# An Antibody Fv Against CutA1, Side Chain by Side Chain

The starting design is an antibody Fv that rests mainly through its CDR-H3 loop on the CutA1 divalent ion tolerance protein from Hyphomicrobiales. All structures and binding changes described here are computational predictions, not laboratory observations.

Target sequence: MSTDAAFALVMTTCGGAENARRIAQALVEDRLAACVQILPIESFYRWEDAVQNDQELLLFCKIKRDDYADVEAAILSLHEYVTPEIVEIDISQGAPAYLAWITSATR

Starting design, numbered sequentially along each chain: VH: EVQLVESGAEVKKPGSSVKVSCKASGGTFRMAVISWVRQAPGQGLEWMGRILVINGATRYAQKFQGRVTITADESTSTAYMELSSLRSEDTAVYYCARLLIFKRRYRLEYWGQGTTVTVSS VL: QSALTQPASVSGSLGQSVTISCTGTSSDVGDLRALSWYQQHPGKAPNLMIYDNKRASGVSNRFSGSKSGNTASLTISGLQAEDEADYYCSSLDNNLLLVFGGGTKLTVL

In silico complex, binder last:
């Protein structure tokens, strides 16, 4: 079990820009994420016994760790994928002013 | 491999309900997504809805919202589609199909043989 | 009318090529998300032919799919008598619901 990090990075991946922007907009407006960055990516994965290759959009969401369940629920309600990637990575360290800003920008 | 076998033809009166079954074999039913598609005589294909077997989550086409109920029974590997308040316009062949979906990739790869439902007085 | 528009019928001679179009006529389906093609012979269930411009397992390389803008095309080369069938395109709308085109009857002359 990891230590109780106060902040986390949540990753989710969308197939299109409209869905990525909708999720990013909602998370920030609802103060569930302080910031959501959208990165174009190229994905390789196995499905149906073959390697697939897709162009996708990766969302990096900066959150308070305690809000993860609400963040996950919000992403699930808006995500176009039936089985979306939604994973959390603990932020073990960060610049103090930036981490304080995450707290001030969220619920 | 994956096979979908539907229940037999039905003749129904207006105002009643019909429940069509779709028994799956092959593949892992728990991970299946089952869609229902109908086709009235001489008409095209019309998507009705789908169920994610793993958690029972459903989505229905707006036209059928309120009249259709899709369920699944993991213990018997069987999906069901129930259509209520039947009218003559509901006379059609009803297909179940396995929807293979991940990310923006989808397909209705495996289809049942179809169940003819006739609604007449 | 379906938001995916197909011609009602198309014909071609044995050995020639035909193309069946599918056009998304609303913002809801105009980007043709997860575009697929199905073949249906009379009295039979539909068969998947093309998904995301790839051939389904067991489908002849005479069948190919392409997409440009809001229009997808199914091309059948080397037409054979057994290609005579109804063909449907499908896509996901903005609410992630499946939508079928109205269908195209292919007649082989």
């Amino acid at each position: 079990m990891s230590t109780d990090a106060a902040f986390a990075l949540v990753m989710t991946t969308c197939g299109g820009a409209e869905n990525a922007r909708r999720i990013a907009q909602a998370l920030v407006e609802d103060r569930l994420a302080a910031c959501v960055q959208i990165l174009p990516i190229e994905s390789f994965y196995r499905w149906e016994d073959a390697v697939q290759n897709d162009q996708e959009l990766l969302l990096f969401c900066k959150i308070k760790r305690d809000d993860y369940a609400d963040v996950e629920a919000a992403i699930l309600s808006l995500h176009e994928y039936v089985t979306p990637e939604i994973v959390e990575i603990d932020i073990s360290q960060g610049a103090p002013a930036y981490l304080a800003w995450i707290t001030s920008a969220t619920r | 491999e994956v096979q979908l076998v539907e229940s037999g033809a039905e003749v129904k009166k207006p105002g009643s309900s019909v429940k069509v079954s779709c028994k799956a074999s092959g593949g892992t039913f728990r991970m299946a997504v089952i869609s229902w598609v109908r086709q009235a005589p001489g008409q095209g294909l019309e998507w009705m809805g789908r169920i994610l077997v793993i958690n029972g989550a459903t989505r229905y086409a707006q036209k059928f919202q309120g009249r259709v109920t899709i369920t699944a029974d993991e213990s018997t590997s069987t999906a069901y589609m129930e259509l209520s308040s039947l009218r003559s316009e509901d006379t059609a062949v009803y297909y179940c199909a396995r929807l293979l979906i991940f990310k923006r990739r989808y397909r209705l790869e495996y289809w049942g043989q179809g169940t003819t439902v006739t609604v007449s007085s | 009318q379906s938001a995916l528009t197909q011609p009602a019928s198309v014909s071609g001679s044995l050995g020639q090529s035909v193309t069946i179009s599918c056009t998304g006529t609303s913002s809801d389906v105009g980007d043709l998300r997860a575009l697929s093609w199905y073949q249906q012979h009379p009295g039979k269930a539909p068969n998947l032919m093309i998904y995301d411009n790839k051939r389904a397992s067991g489908v002849s390389n005479r069948f190919s799919g392409s997409k440009s803008g809001n229009t997808a095309s199914l091309t059948i080369s080397g037409l054979q008598a057994e290609d005579e069938a109804d063909y449907y395109c499908s896509s996901l709308d903005n609410n992630l619901l499946l939508v079928f085109g109205g269908g195209t009857k292919l007649t082989v002359l």

Heavy-chain F102 lies against target Y45, W47 and T83, while heavy-chain K103, R105 and R107 form salt bridges with target E56, D54 and E48, respectively. Heavy-chain L52 and I101 cover target V82, and light-chain L96 leans on target E80.

## CDR-H3 and its CDR-L3 neighbor

What happens with heavy-chain R104->H + light-chain L96->N? The variant is predicted to impair binding. The arginine lies along target G15 and Y81, and the leucine against E80. A shorter histidine and a polar asparagine may cover these surfaces less well, but the variant cannot be placed reliably.

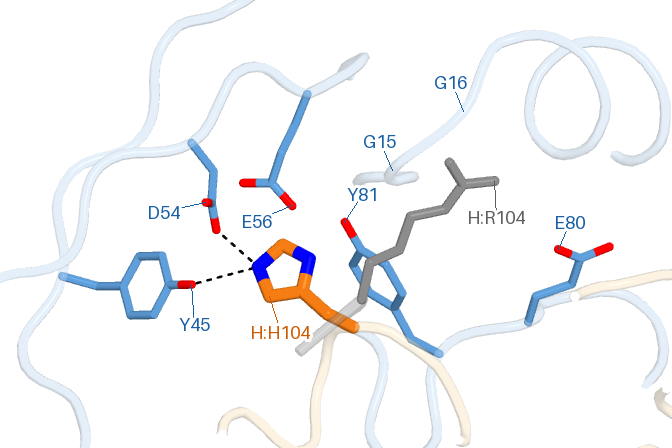
Heavy-chain R104->H near target G15 and Y81, with the old side chain gray, the new one orange and target residues blue. These views use one predicted model apiece and draw its polar contacts as dashes; the text follows the consensus of the predictions, so the two can differ.

How about heavy-chain R104->N + R105->G + light-chain L96->T? This variant is inferior by the score. Heavy-chain R105 ordinarily hydrogen-bonds to target Y45, Q52 and the N53 backbone, besides pairing with D54. Glycine has no side chain for that work, a plausible cost, although the new pose is uncertain.

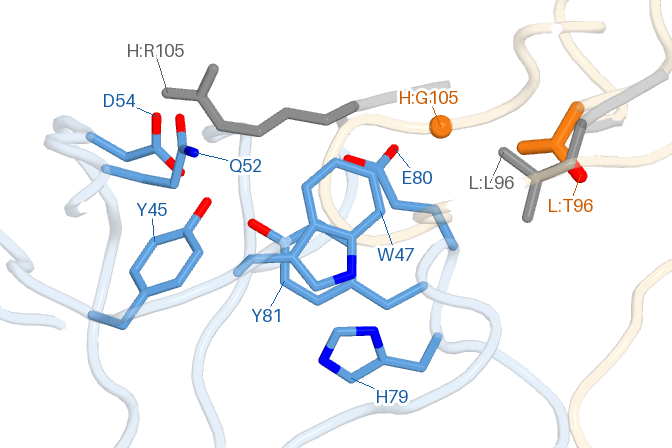
Heavy-chain R105->G + light-chain L96->T, overlaid on the earlier pose near target D54 and E80.

What does heavy-chain R105->M + light-chain L96->K do? It is predicted to diminish binding, so the start remains the incumbent, the best design so far. No dependable pose emerges. Methionine is long but cannot form a salt bridge with target D54, and a lysine that might reach E80 apparently does not compensate.

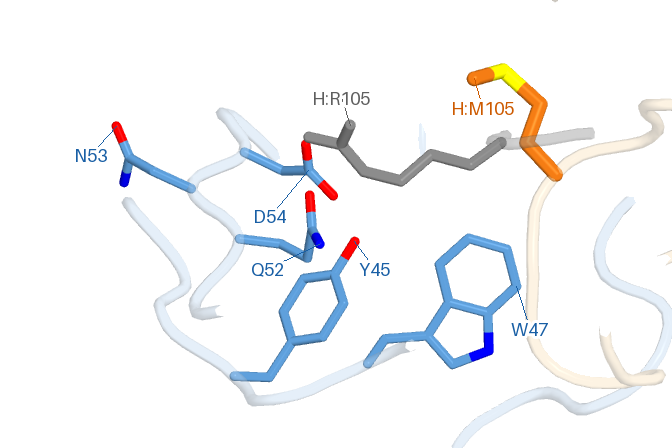
Heavy-chain R105->M, overlaid on the earlier pose near target Q52 and D54.

And heavy-chain L100->I + Y106->G + light-chain N95->R? This combination is predicted to boost binding greatly and becomes the incumbent. The isoleucine only grazes target W47 and E48, where leucine sat against W47. Heavy-chain position 106 has no steady contact before or after, and the new arginine merely brushes target E80. These contacts do not explain the gain, though glycine might let the loop settle differently.

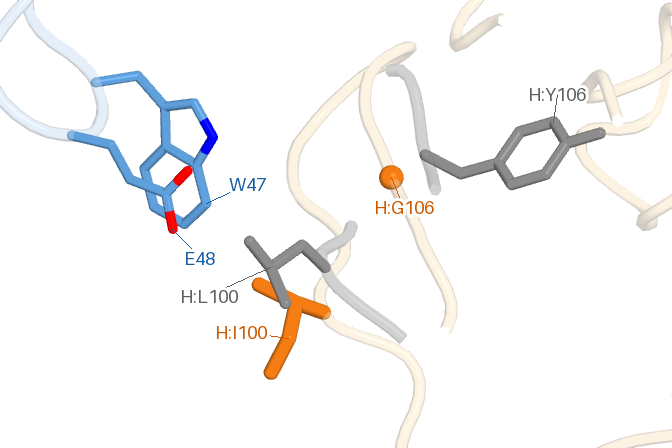
Heavy-chain L100->I + Y106->G beside target W47 and E48.

## Around target Y45, W47 and V82

Where does heavy-chain L52->F + F102->S + R105->Y lead? It is far inferior to the new incumbent by the score, and its placement is unresolved. Serine removes the ring lying against target Y45 and W47, tyrosine removes the charge facing D54, and phenylalanine adds bulk by V82. Any of these could contribute.

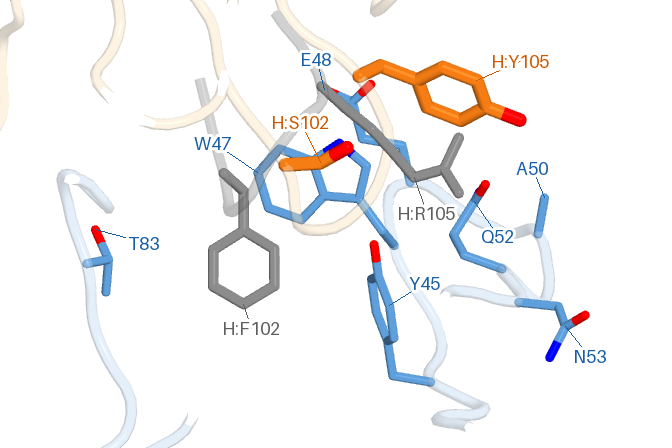
Heavy-chain F102->S + R105->Y, overlaid on the earlier pose near target Y45, W47 and Q52.

What if the mutations are just heavy-chain F102->Q + R105->Y? They are predicted to impair binding severely, again without a trustworthy pose. Heavy-chain L52 is intact, so the CDR-H3 changes suffice for a large loss. Polar glutamine is probably a poor partner for the target's aromatic rings.

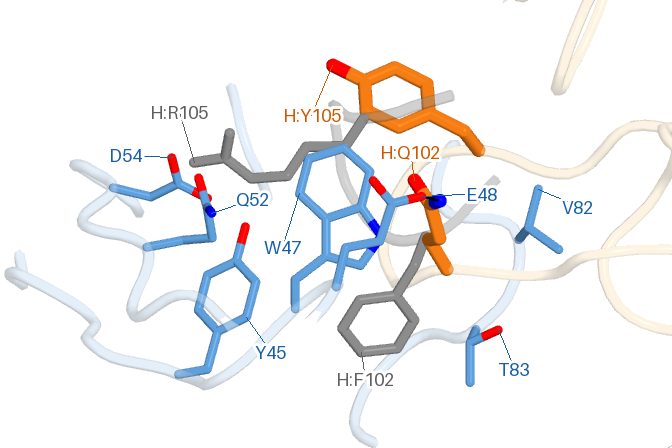
Heavy-chain F102->Q + R105->Y beside target Y45, W47 and D54.

How does heavy-chain L52->P + K103->I fare? It is inferior by the score. Proline still meets target V82, and isoleucine still meets Y45 and Y81, but the salt bridge to E56 disappears. That loss may outweigh the hydrogen bonds that heavy-chain R50 and R59 gain with the target backbone.

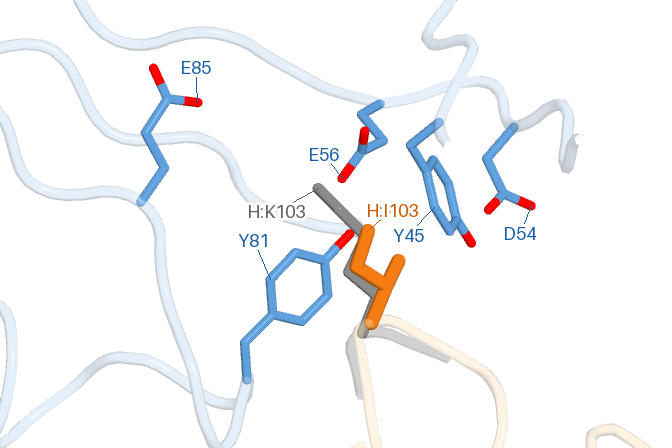
Heavy-chain K103->I among target Y45, E56 and Y81.

What follows from heavy-chain F102->Q + R105->T + light-chain L96->M? The variant is predicted to diminish binding sharply and has no reliable pose. Methionine resembles the leucine beside target E80 and Y81, so suspicion falls more on the missing ring and charge in CDR-H3.

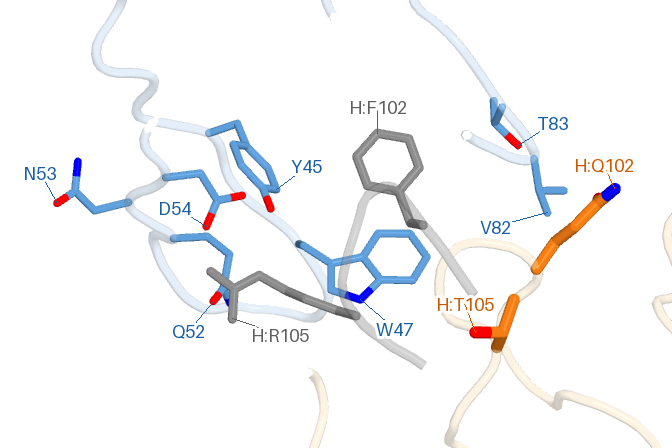
Heavy-chain F102->Q + R105->T, overlaid on the earlier pose near target Y45, W47 and D54.

What of heavy-chain F102->G + K103->T + light-chain L96->D? By the score, it is far inferior. It removes both the ring and the partner of target E56, and puts an acid where leucine met E80. Repulsion there is plausible, but the geometry is too uncertain to tell.

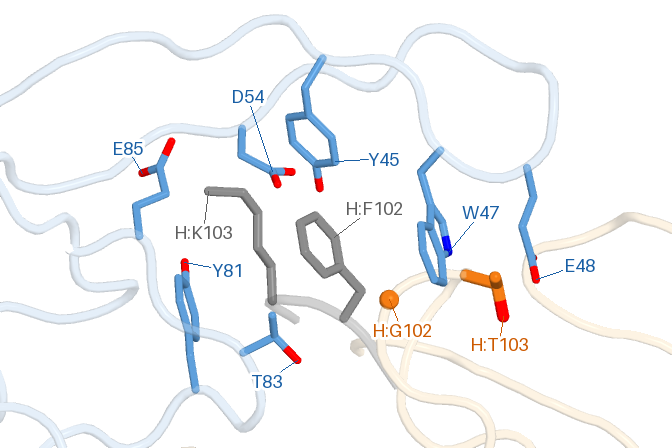
Heavy-chain F102->G + K103->T, overlaid on the earlier pose near target Y45, W47 and Y81.

## The target's G15 loop and the CDR-H2 side

What comes of heavy-chain R104->G + light-chain D31->N? The pair is predicted to improve binding and is carried forward. Arginine's hydrogen bond to the target G15 backbone goes, leaving glycine just grazing Y81, while light-chain position 31 has no steady contact either way.

The pose also shifts. Heavy-chain R50 gains a salt bridge with target E80, and heavy-chain L52 and M31 reach target E80 and V82, respectively. CDR-H3 gives up packing against target V82 and T83 and a hydrogen bond to Y45. Removing a bulky side chain may allow a better overall fit, though neither mutation is tested alone.

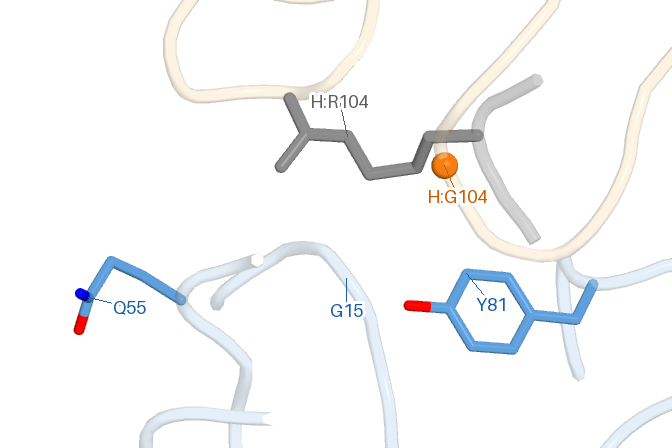
Heavy-chain R104->G near target G15 and Y81.

How does this incumbent respond to heavy-chain L99->E + F102->P + light-chain R95->N? The mutations are predicted to impair binding greatly, leaving no credible pose. The leucine has no steady target contact, whereas the phenylalanine meets target Y45 and W47 and the arginine now meets E18. Proline both removes the ring and constrains the backbone, making it a likely contributor.

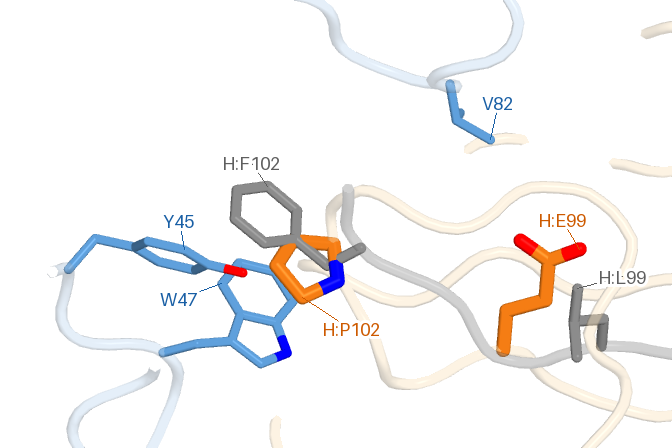
Heavy-chain L99->E + F102->P with target Y45, W47 and V82.

What about heavy-chain N55->Q + G104->W? This variant is far inferior by the score. Glutamine keeps asparagine's hydrogen bonds to the backbone of target L76 and H79, and tryptophan spreads over G15, D54, E56 and Y81. But the pose moves: heavy-chain R59 loses its packing against target E18 and E80, as does heavy-chain R105 against D54. The large ring may gain its contacts at other residues' expense.

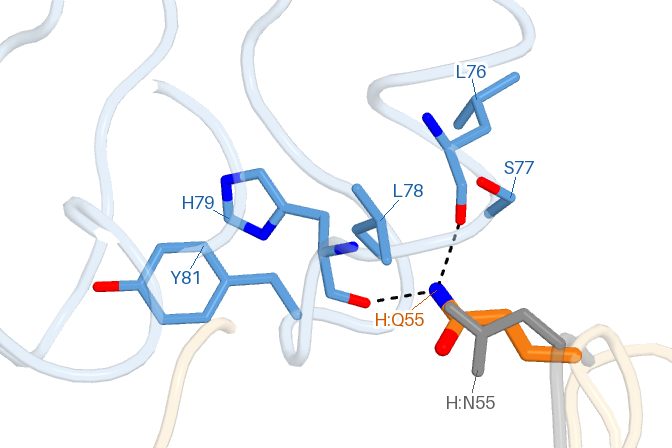
Heavy-chain N55->Q beside target L76, S77 and H79.

Where does heavy-chain L52->F + G106->V + light-chain L96->Y land? It is predicted to diminish binding substantially. The mutations enlarge residues beside target V82, W47 and G15, respectively. Crowding is a reasonable guess, with no firm pose to confirm it.

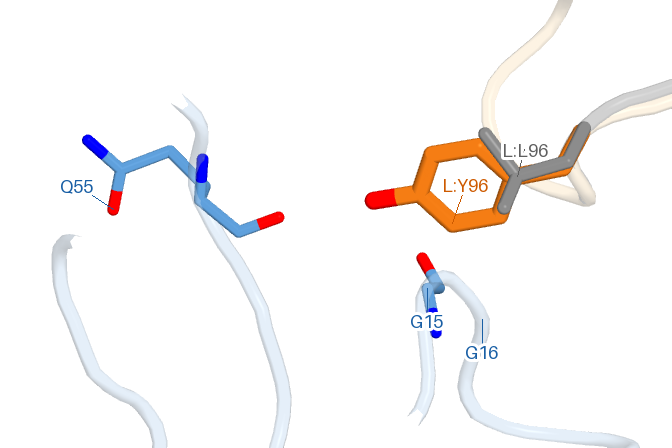
Light-chain L96->Y, overlaid on the earlier pose near target G15, G16 and Q55.

And heavy-chain G104->F + G106->V? The pair is greatly inferior by the score. Phenylalanine reaches target G15, D54 and Y81, while valine loses glycine's faint touch on W47. Some earlier contacts return, but those recently gained by heavy-chain M31, R50 and L52 vanish. The glycines may supply room or backbone freedom that the incumbent's fit needs.

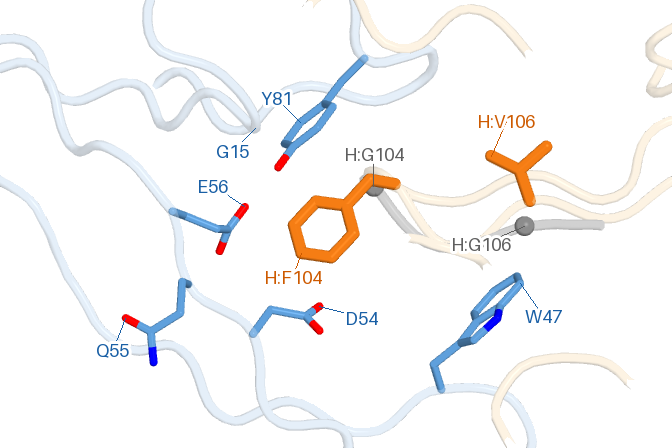
Heavy-chain G104->F + G106->V with target G15, W47, D54 and Y81.

## Target acids E18, E56 and D54

What is the effect of heavy-chain R59->K + K103->M? It is predicted to impair binding heavily. The new lysine keeps salt bridges to target E18 and E80, but loses arginine's packing and sits near the like charge of target R22. Methionine still lies against target Y45 and Y81 but cannot pair with E56, again suggesting that packing alone is insufficient there.

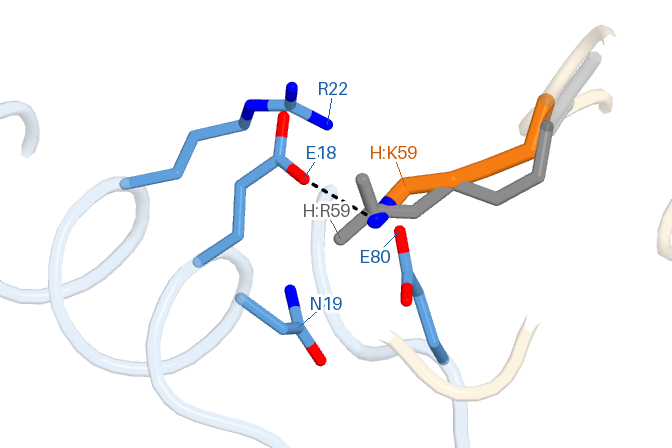
Heavy-chain R59->K among target E18, R22 and E80.

How does heavy-chain K103->R + light-chain R95->N compare? It is superior by the score and becomes the incumbent. The new arginine preserves both the packing against target Y45 and Y81 and the E56 salt bridge. The restored asparagine still meets target E18, adding hydrogen bonds to its side chain and to the A17 and E18 backbone. These may outweigh heavy-chain R105's lost hydrogen bond to target Q52 and packing against D54, although either mutation could drive the gain.

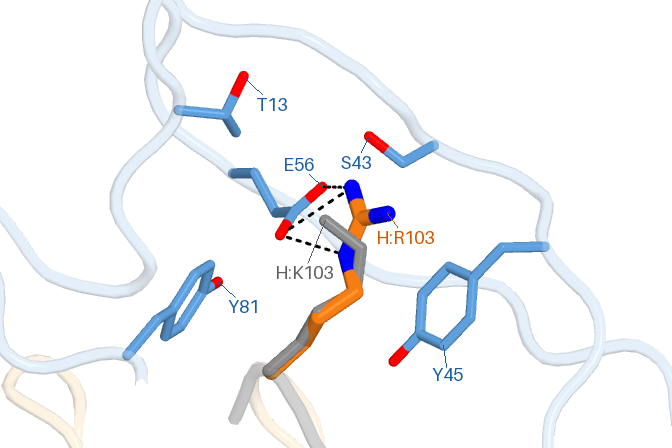
Heavy-chain K103->R among target Y45, E56 and Y81.

What happens with heavy-chain G104->D + R105->L? The variant is predicted to diminish binding greatly and cannot be positioned with confidence. Leucine cannot reproduce arginine's bonds to target D54 and the N53 backbone, and aspartate brings negative charge close to that same acid. Attraction may thus give way to repulsion.

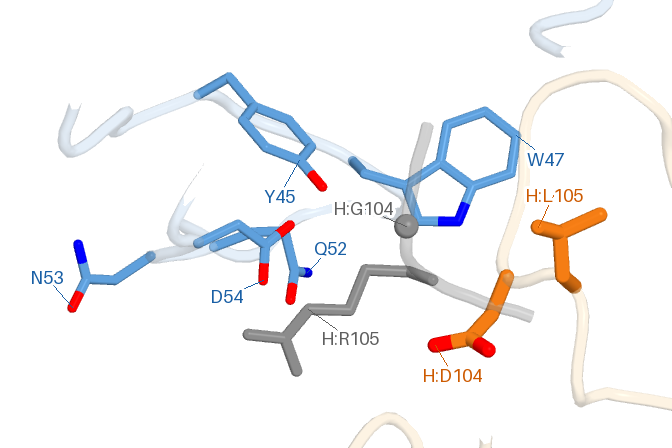
Heavy-chain G104->D + R105->L, overlaid on the earlier pose near target N53 and D54.

## The whole interface

The best design carries heavy-chain L100->I + K103->R + R104->G + Y106->G + light-chain D31->N. It has a confidently modelled interface and is predicted to improve binding greatly over the start.

Final design: VH: EVQLVESGAEVKKPGSSVKVSCKASGGTFRMAVISWVRQAPGQGLEWMGRILVINGATRYAQKFQGRVTITADESTSTAYMELSSLRSEDTAVYYCARLIIFRGRGRLEYWGQGTTVTVSS VL: QSALTQPASVSGSLGQSVTISCTGTSSDVGNLRALSWYQQHPGKAPNLMIYDNKRASGVSNRFSGSKSGNTASLTISGLQAEDEADYYCSSLDNNLLLVFGGGTKLTVL

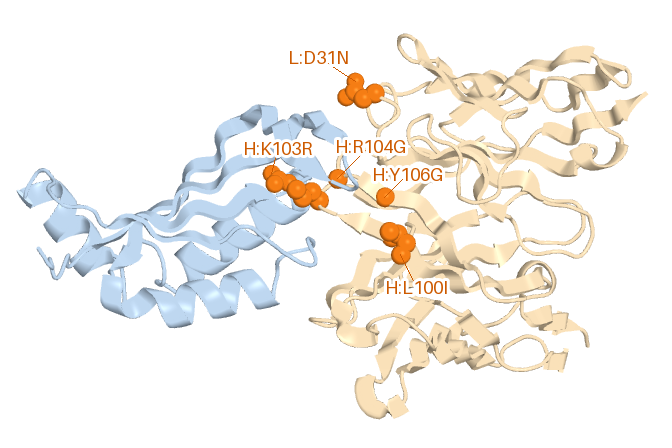
The final complex, with the target pale blue, the binder pale orange and side chains that differ from the start as orange spheres.

What, then, does this target want? Every variant combines mutations, so preferences at single positions remain inferences. The predictions favor an aromatic center ringed by positive charge: heavy-chain F102 against target Y45 and W47, a long basic residue at heavy-chain 103 for E56, and heavy-chain R105 for D54. Heavy-chain R50, R59 and R107 pair with the target's acids E80, E18 and E48.

At the edges, the predictions favor moderate hydrophobic side chains at heavy-chain 52 and light-chain 96, asparagines that bond to the target backbone at heavy-chain 55 and light-chain 95, and glycines at heavy-chain 104 and 106. They argue against removing the central ring, neutralizing its basic neighbors, placing acids beside the target's acids, or replacing those glycines with bulky residues, even ones that add local contacts.